# Changing a minibinder against a PH domain-containing protein

The target is a PH domain-containing protein from Eubacteriales.

Target sequence: MSDLDETIRVNNQRIIEEWIAALHSLISQVKQWVSSYPQKDSFSAVDLMVNKSEEPVGEYQAPMLILTTDQTPIEIIPVGRFAIGSIGRVDITNHKRSFTLLYSRSKGWLFFDQRKPLTEELFKQMLDALYVTGDPMPKLH

Starting binder: MSETEKLLKKGYKQFKAKQGKSPVEFYKFIMVLVKKSKFKNASREEKKEIYKDAYLFFIRVESQ

The predicted pose of the binder on its target:
Amino acid sequence: MSDLDETIRVNNQRIIEEWIAALHSLISQVKQWVSSYPQKDSFSAVDLMVNKSEEPVGEYQAPMLILTTDQTPIEIIPVGRFAIGSIGRVDITNHKRSFTLLYSRSKGWLFFDQRKPLTEELFKQMLDALYVTGDPMPKLH
Amino acid sequence: MSETEKLLKKGYKQFKAKQGKSPVEFYKFIMVLVKKSKFKNASREEKKEIYKDAYLFFIRVESQ
Repeated sequence: MSDLDETIRVNNQRIIEEWIAALHSLISQVKQWVSSYPQKDSFSAVDLMVNKSEEPVGEYQAPMLILTTDQTPIEIIPVGRFAIGSIGRVDITNHKRSFTLLYSRSKGWLFFDQRKPLTEELFKQMLDALYVTGDPMPKLH
Repeated sequence: MSETEKLLKKGYKQFKAKQGKSPVEFYKFIMVLVKKSKFKNASREEKKEIYKDAYLFFIRVESQ
């Protein structure tokens, strides 16, 4: 393996390690926010690893979170590190409705709409929409 | 074998016979079976645990 190929491999691994760390940080934050949600007893958190394949980084495993309920589950799914150019994407979905989160190194986790910082209030508004299925998506602030 | 595990194994066979492929679809399939089972009147908490177990059951079996 050439020195250039080894440099590329090392850089790709560092990018993926950073991404996985950001996903774990997001998942930890989500668990904290769920623990203070008024209907927190409606949810159980389940951690999983999922296989991903993305150019230029190749194959890797990424963490995801499932919030199981007495109804349809809510999934927090890593879509990809390079889903929008150099910006990572996570979807929060009950498989009828979805909210998109964005990750950039400079700004951390953002809500896709209006690029707002992801906050506890926004997250809880997402849970309100996703736990009560069939209603129109509420306007988020 | 627990009653929950019996339900999940029976449900899995039926779900795969219908060519089901998704853990979320299996979860929903189990929600339907629960309404027709000994767990019909289970608490919300018990149902939540059954559905969590269903999701994990599907992932585990499909990975083997």

All structures and binding effects here are predictions from modelled interfaces, not measurements.

## Step 1: Positions 52 and 56

The binder's third helix takes two changes: K to V at position 52 and L to M at position 56. K52 rests against the target's strand residues V46 and T68, while L56 just grazes V46.

The modelled interaction gets much weaker, with no reliable binding pose. Valine is a poor helix former, which may contribute, but the changes cannot be separated.

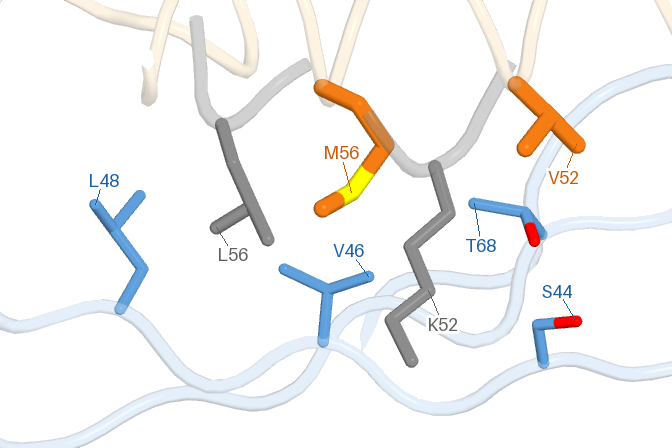
K to V at 52 and L to M at 56 near target V46 and T68, with old side chains gray, new ones orange and target residues blue. Only one of the repeated predictions is pictured each time, with dashes for its possible hydrogen bonds; the discussion ignores those that don't recur across predictions.

## Step 2: Positions 31 and 56

Next come M to L at position 31 and L to V at position 56. M31, in the second helix, lies against the target's loop residue Q71; L56 brushes V46.

These conservative swaps leave the modelled interaction far weaker and the binder's placement uncertain. Branched side chains may fit less easily beside Q71 than flexible methionine.

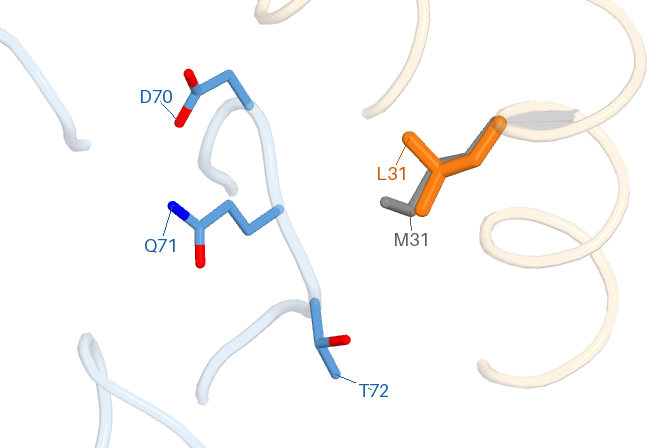
M to L at 31, overlaid on the earlier pose near target Q71.

## Step 3: Positions 19 and 44

The changes are Q to G at position 19, in a loop without steady target contact, and R to E at position 44. R44 forms a salt bridge with target D70 and hydrogen bonds to S42 and Y131.

The modelled interaction weakens sharply, and no dependable pose emerges. Putting a negative charge beside D70 is the likely problem.

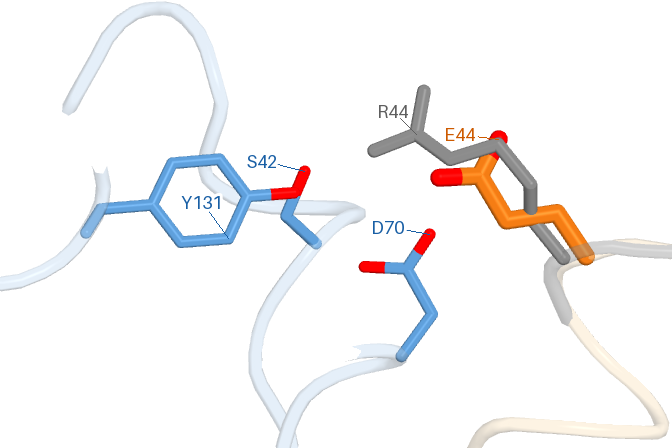
R to E at 44, overlaid on the earlier pose near target S42, D70 and Y131.

## Step 4: Positions 24 and 48

This step pairs V to S at position 24 with K to E at position 48. V24 touches target P73 and H95. K48 hydrogen bonds to the target's backbone at D41 and lies against S42, F43 and T69.

The result is a much weaker modelled interaction with no settled pose. Serine offers less nonpolar surface, and glutamate may be repelled by target D41 and D70.

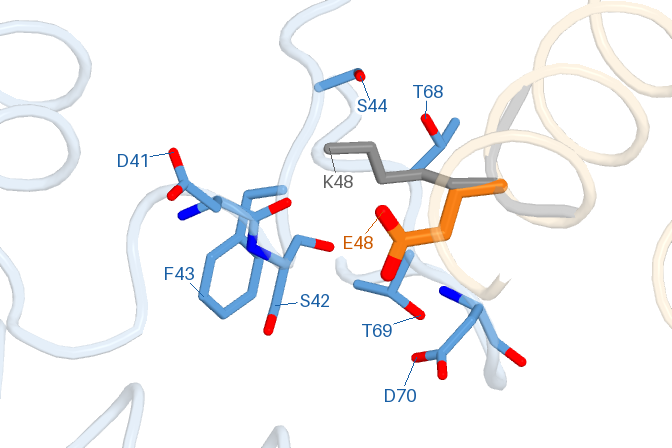
K to E at 48, overlaid on the earlier pose near target D41, S42 and D70.

## Step 5: Positions 27 and 48

Here the changes are Y to R at position 27 and K to Q at position 48. Y27 lies along target T68 and Q71 through P73, hydrogen bonding to the backbone of T69 and Q71. K48 reaches the target's D41 backbone.

Again the modelled interaction is far weaker, and the binder cannot be placed reliably. Arginine probably cannot reproduce tyrosine's combination of flat ring and well-placed hydroxyl.

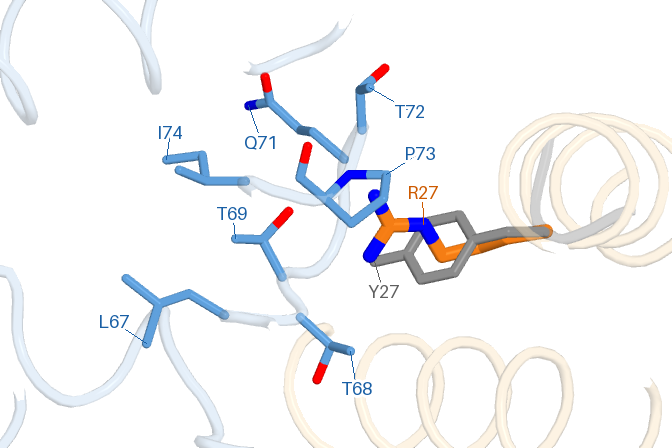
Y to R at 27, overlaid on the earlier pose near target T69, Q71 and P73.

## Step 6: Positions 48, 55 and 56

The third helix gets K to H at position 48, Y to I at position 55 and L to I at position 56. K48 sits by target D41 and L56 by V46. Y55 covers target L48 and I66 and hydrogen bonds to E75.

The modelled interaction weakens greatly, leaving no trustworthy pose. One possible cause is that isoleucine cannot hydrogen bond to E75.

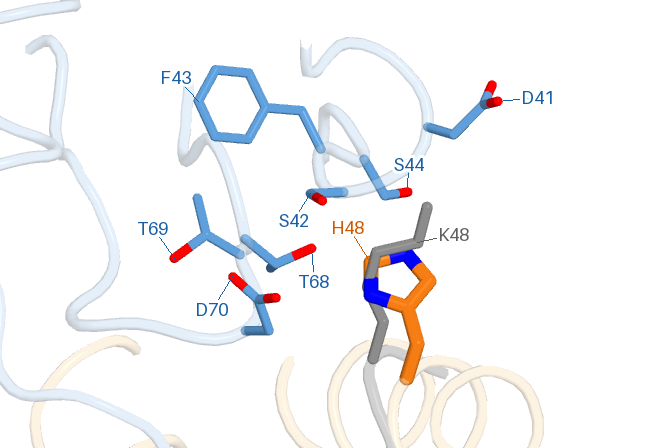
K to H at 48 near target D41, S42 and T69.

## Step 7: Positions 22, 48, 52 and 56

This step combines S to T at position 22, K to I at 48, K to A at 52 and L to I at 56. S22 has no steady contact, K48 bonds to the target's D41 backbone, K52 touches V46 and T68, and L56 grazes V46.

The modelled interaction gets weaker, though a pose survives. I48 meets target S42, T69 and D70, A52 touches T68, and I56 rests on V46. The binder's Y27 loses its packing against Q71 and T72, but the contacts do not single out a cause.

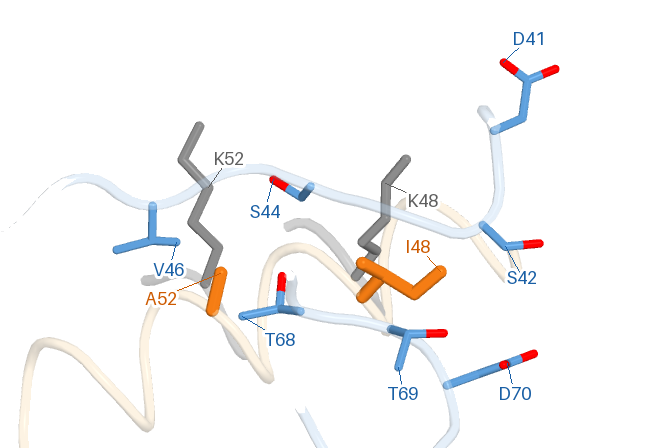
K to I at 48 and K to A at 52 near target S42, T68 and T69.

## Step 8: Positions 45 and 48

Now come E to N at position 45 and K to Y at position 48. E45 only skims target D41, whose backbone accepts a hydrogen bond from K48.

A far weaker modelled interaction follows, without a credible pose. A rigid ring may be too bulky between the target's S42 and T69.

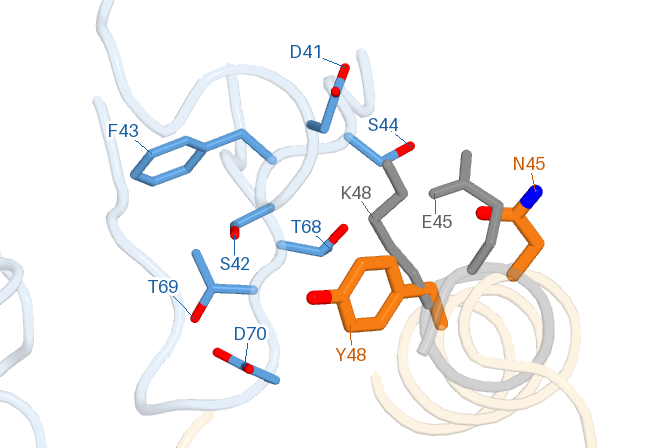
K to Y at 48 and E to N at 45 near target D41, S42 and T69.

## Step 9: Positions 44 and 45

The changes are R to K at position 44 and E to L at position 45. R44 engages target S42, D70 and Y131, and E45 skims D41.

The modelled interaction gets stronger, making this the new baseline. K44 stays against target D70, though without arginine's salt bridge or hydrogen bonds. L45 rests on D41, and the binder's K52 picks up target S44. Removing an acid beside D41 while keeping a positive charge near D70 may explain the gain.

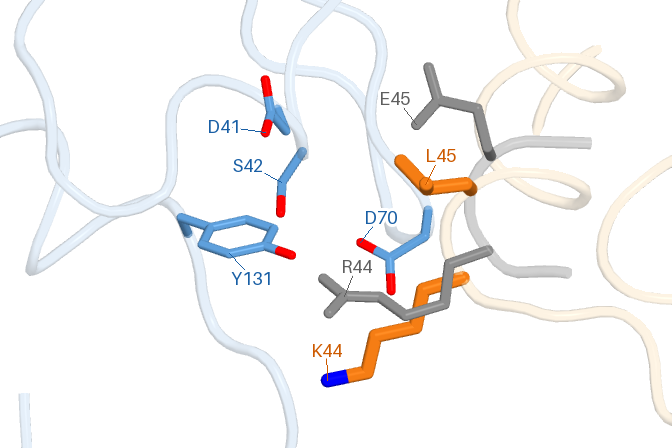
R to K at 44 and E to L at 45 near target D41 and D70.

## Step 10: Positions 48, 51, 52 and 55

The third helix takes K to F at position 48, Y to L at 51, K to E at 52 and Y to F at 55. On the target, K48 bonds to D41, Y51 touches D70, K52 spans S44, V46 and T68, and Y55 bonds to E75.

Compared with the baseline, the modelled interaction is much weaker and the pose unresolved. Bulk at 48 and the missing hydroxyl at 55 are both plausible causes.

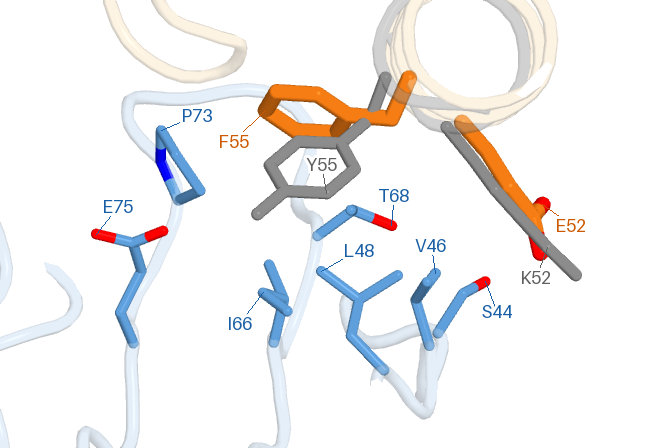
Y to F at 55 and K to E at 52, overlaid on the earlier pose near target V46, T68 and E75.

## Step 11: Positions 32, 48 and 52

This step makes V to E at position 32, K to I at 48 and K to G at 52. V32 has no steady contact; the two lysines lie along the target from D41 to V46 and beside T68 and T69.

The modelled interaction strengthens, and all three changes are carried forward. I48 nestles against target S42, T68, T69 and D70, while G52 hardly touches anything and E32 stays clear. The binder's K44 gains a hydrogen bond to S42 and L56 settles onto V46, though Y27 and Y55 shed some contacts. Shorter side chains may let the helix sit closer. Since I48 also appears in step 7, its context evidently matters.

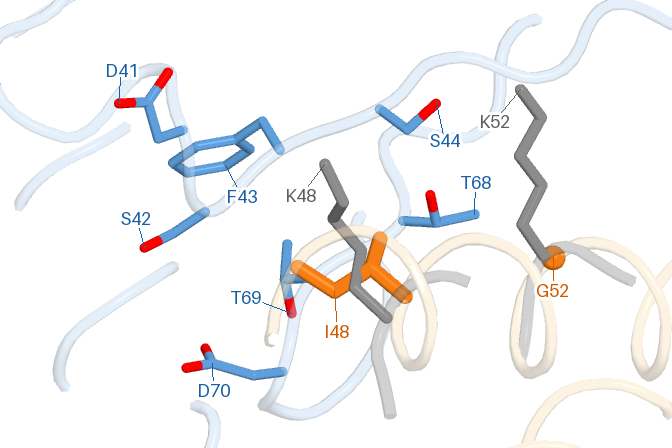
K to I at 48 and K to G at 52 near target S42, T68 and T69.

## Step 12: Positions 25, 27, 29 and 51

The changes are E to D at position 25, Y to P at 27, F to M at 29 and Y to W at 51. E25 and F29 have no steady contacts. Y27 touches target T68, T69 and P73; Y51 grazes T69 and D70.

The modelled interaction becomes far weaker, with no convincing pose. Proline removes the tyrosine's contacts and probably distorts the second helix.

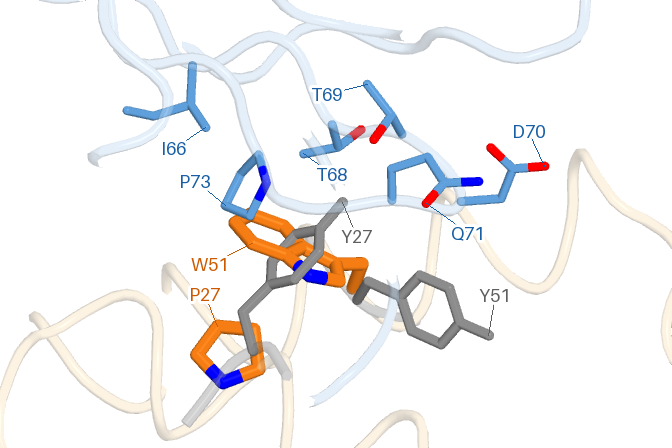
Y to P at 27 and Y to W at 51, overlaid on the earlier pose near target T69, D70 and P73.

## Step 13: Positions 31 and 55

Next are M to V at position 31 and Y to I at position 55. M31 touches target Q71, while Y55 covers I66 and bonds to E75.

No reliable pose remains, and the modelled interaction is much weaker. Both replacements are shorter and nonpolar, so they may fall short of these polar partners.

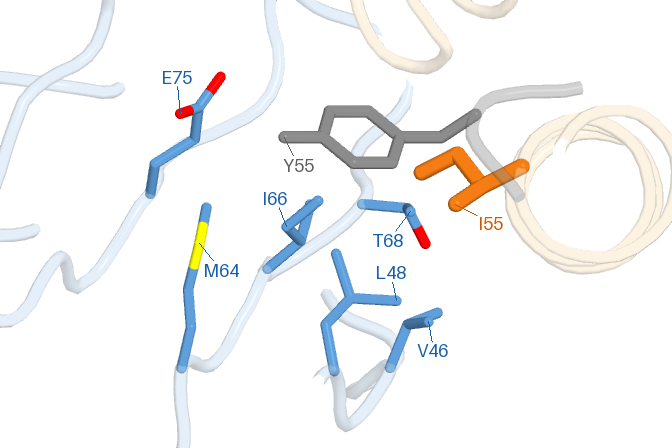
Y to I at 55 near target I66 and E75.

## Step 14: Positions 27 and 55

This step makes Y to K at position 27 and Y to H at position 55. These tyrosines hydrogen bond to the target's T69 backbone and E75, respectively.

The modelled interaction weakens severely, and the pose becomes uncertain. Both newcomers can donate hydrogen bonds, but probably lack tyrosine's geometry.

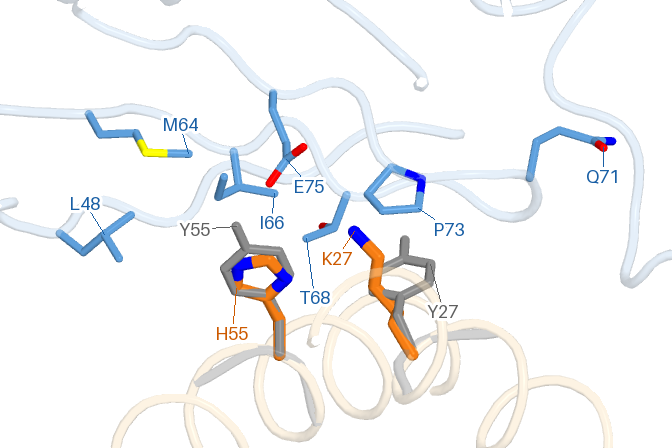
Y to H at 55 and Y to K at 27, overlaid on the earlier pose near target T68, P73 and E75.

## Step 15: Positions 48 and 55

Here come I to V at position 48 and Y to W at position 55. I48 touches target S42 and T68 through D70; Y55 meets I66 and E75.

The modelled interaction gets much weaker despite keeping a pose. V48 retains similar neighbors, and W55 touches target I66, P73 and E75 without the hydrogen bond. New backbone hydrogen bonds appear, but the binder's V24 loses P73 and K44 loses S42, suggesting a shifted, poorer fit.

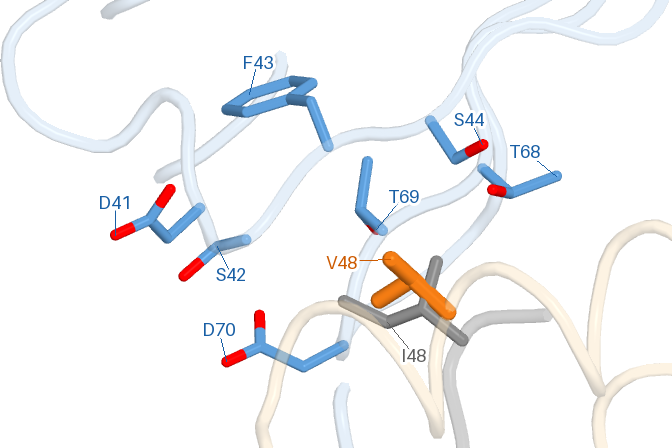
I to V at 48 near target S42, T68 and T69.

## Step 16: Positions 3, 25, 31 and 59

The changes are E to K at position 3, E to Q at 25, M to Q at 31 and I to V at 59. Only M31 has a steady target contact, with Q71.

A stronger modelled interaction makes this the baseline. Q31 hydrogen bonds to the target's backbone at D70 and Q71, and V59 reaches target L48; K3 and Q25 make no steady contact. An amide seems suited to this exposed loop backbone, though the credit may be shared.

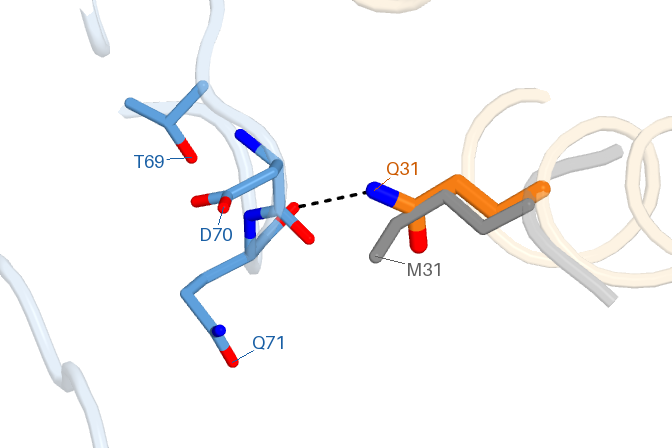
M to Q at 31 near target D70 and Q71.

## Step 17: Positions 27, 51, 52 and 59

This step combines Y to W at position 27, Y to K at 51, G to Q at 52 and V to T at 59. On the target, Y27 meets T68, T69 and P73, Y51 touches D70, G52 skims V46 and T68, and V59 touches L48.

The modelled interaction is far weaker, with no dependable placement. Tryptophan may crowd the target's loop, though any of the changes could contribute.

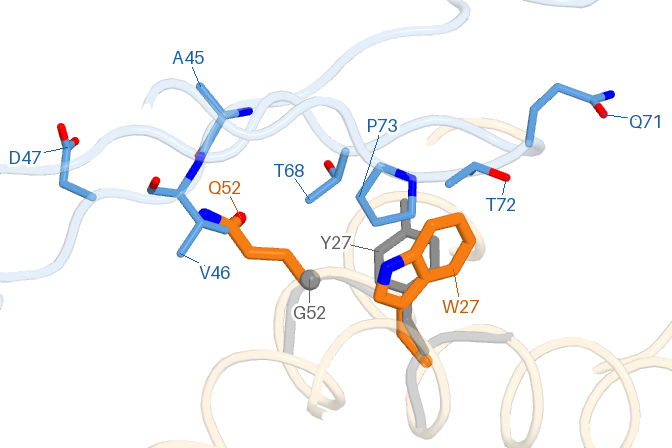
Y to W at 27 and G to Q at 52, overlaid on the earlier pose near target V46, T68 and P73.

## Step 18: Positions 18 and 45

The changes are K to L at position 18, in the first helix, and L to K at position 45. K18 has no steady contact, and L45 brushes target D41, F43 and S44.

The modelled interaction gets stronger, and both changes stay. L18 meets the target's loop residue L140, while K45 makes no steady contact. The added hydrophobic pairing is a plausible reason.

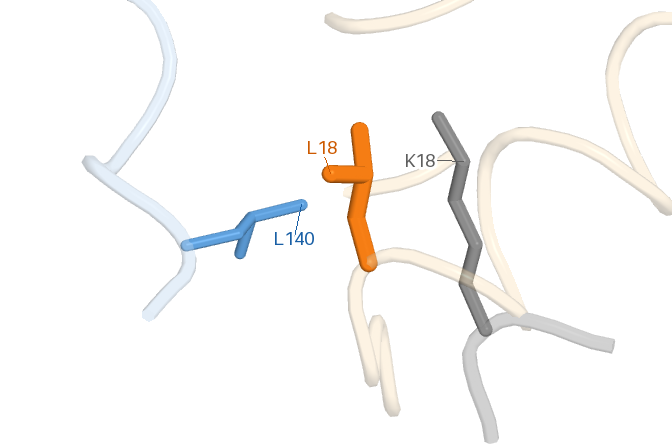
K to L at 18 beside target L140.

## What the predictions favor

The best design carries steps 9, 11, 16 and 18, and its modelled interaction is far stronger than the starting binder's.

Final binder: MSKTEKLLKKGYKQFKALQGKSPVQFYKFIQELVKKSKFKNASKKEKIEIYGDAYLFFVRVESQ

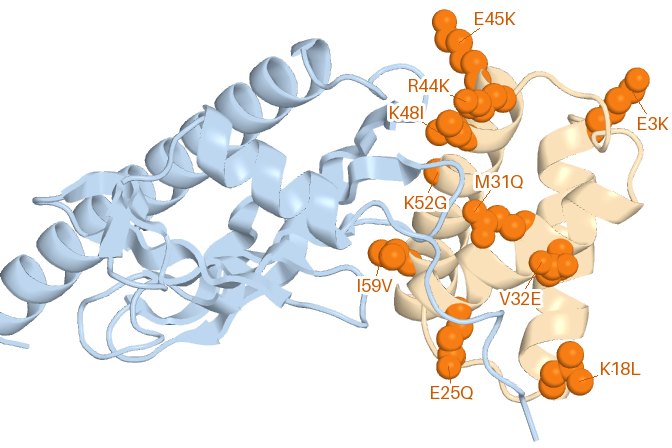
The final complex, with the target pale blue, the binder pale orange and changed side chains as orange spheres.

The predictions favor tyrosines at binder positions 27 and 55, each combining packing with a hydrogen bond: Y27 to the target's T69 backbone, Y55 to E75. Every design replacing either has a much weaker modelled interaction, although other changes always come along.

Around the target's D70 loop, they favor a positive residue at binder position 44, an amide at 31 and isoleucine at 48, accompanied by glycine at 52. Nonpolar binder residues complete the interface: V24 on target P73, L56 on V46, V59 on L48, and F15 and L18 on L140.

The patterns to avoid, all inferred from combined changes, are acids near target D41 and D70, rings at binder position 48, short branched side chains at 31, and replacements for Y51 or L56.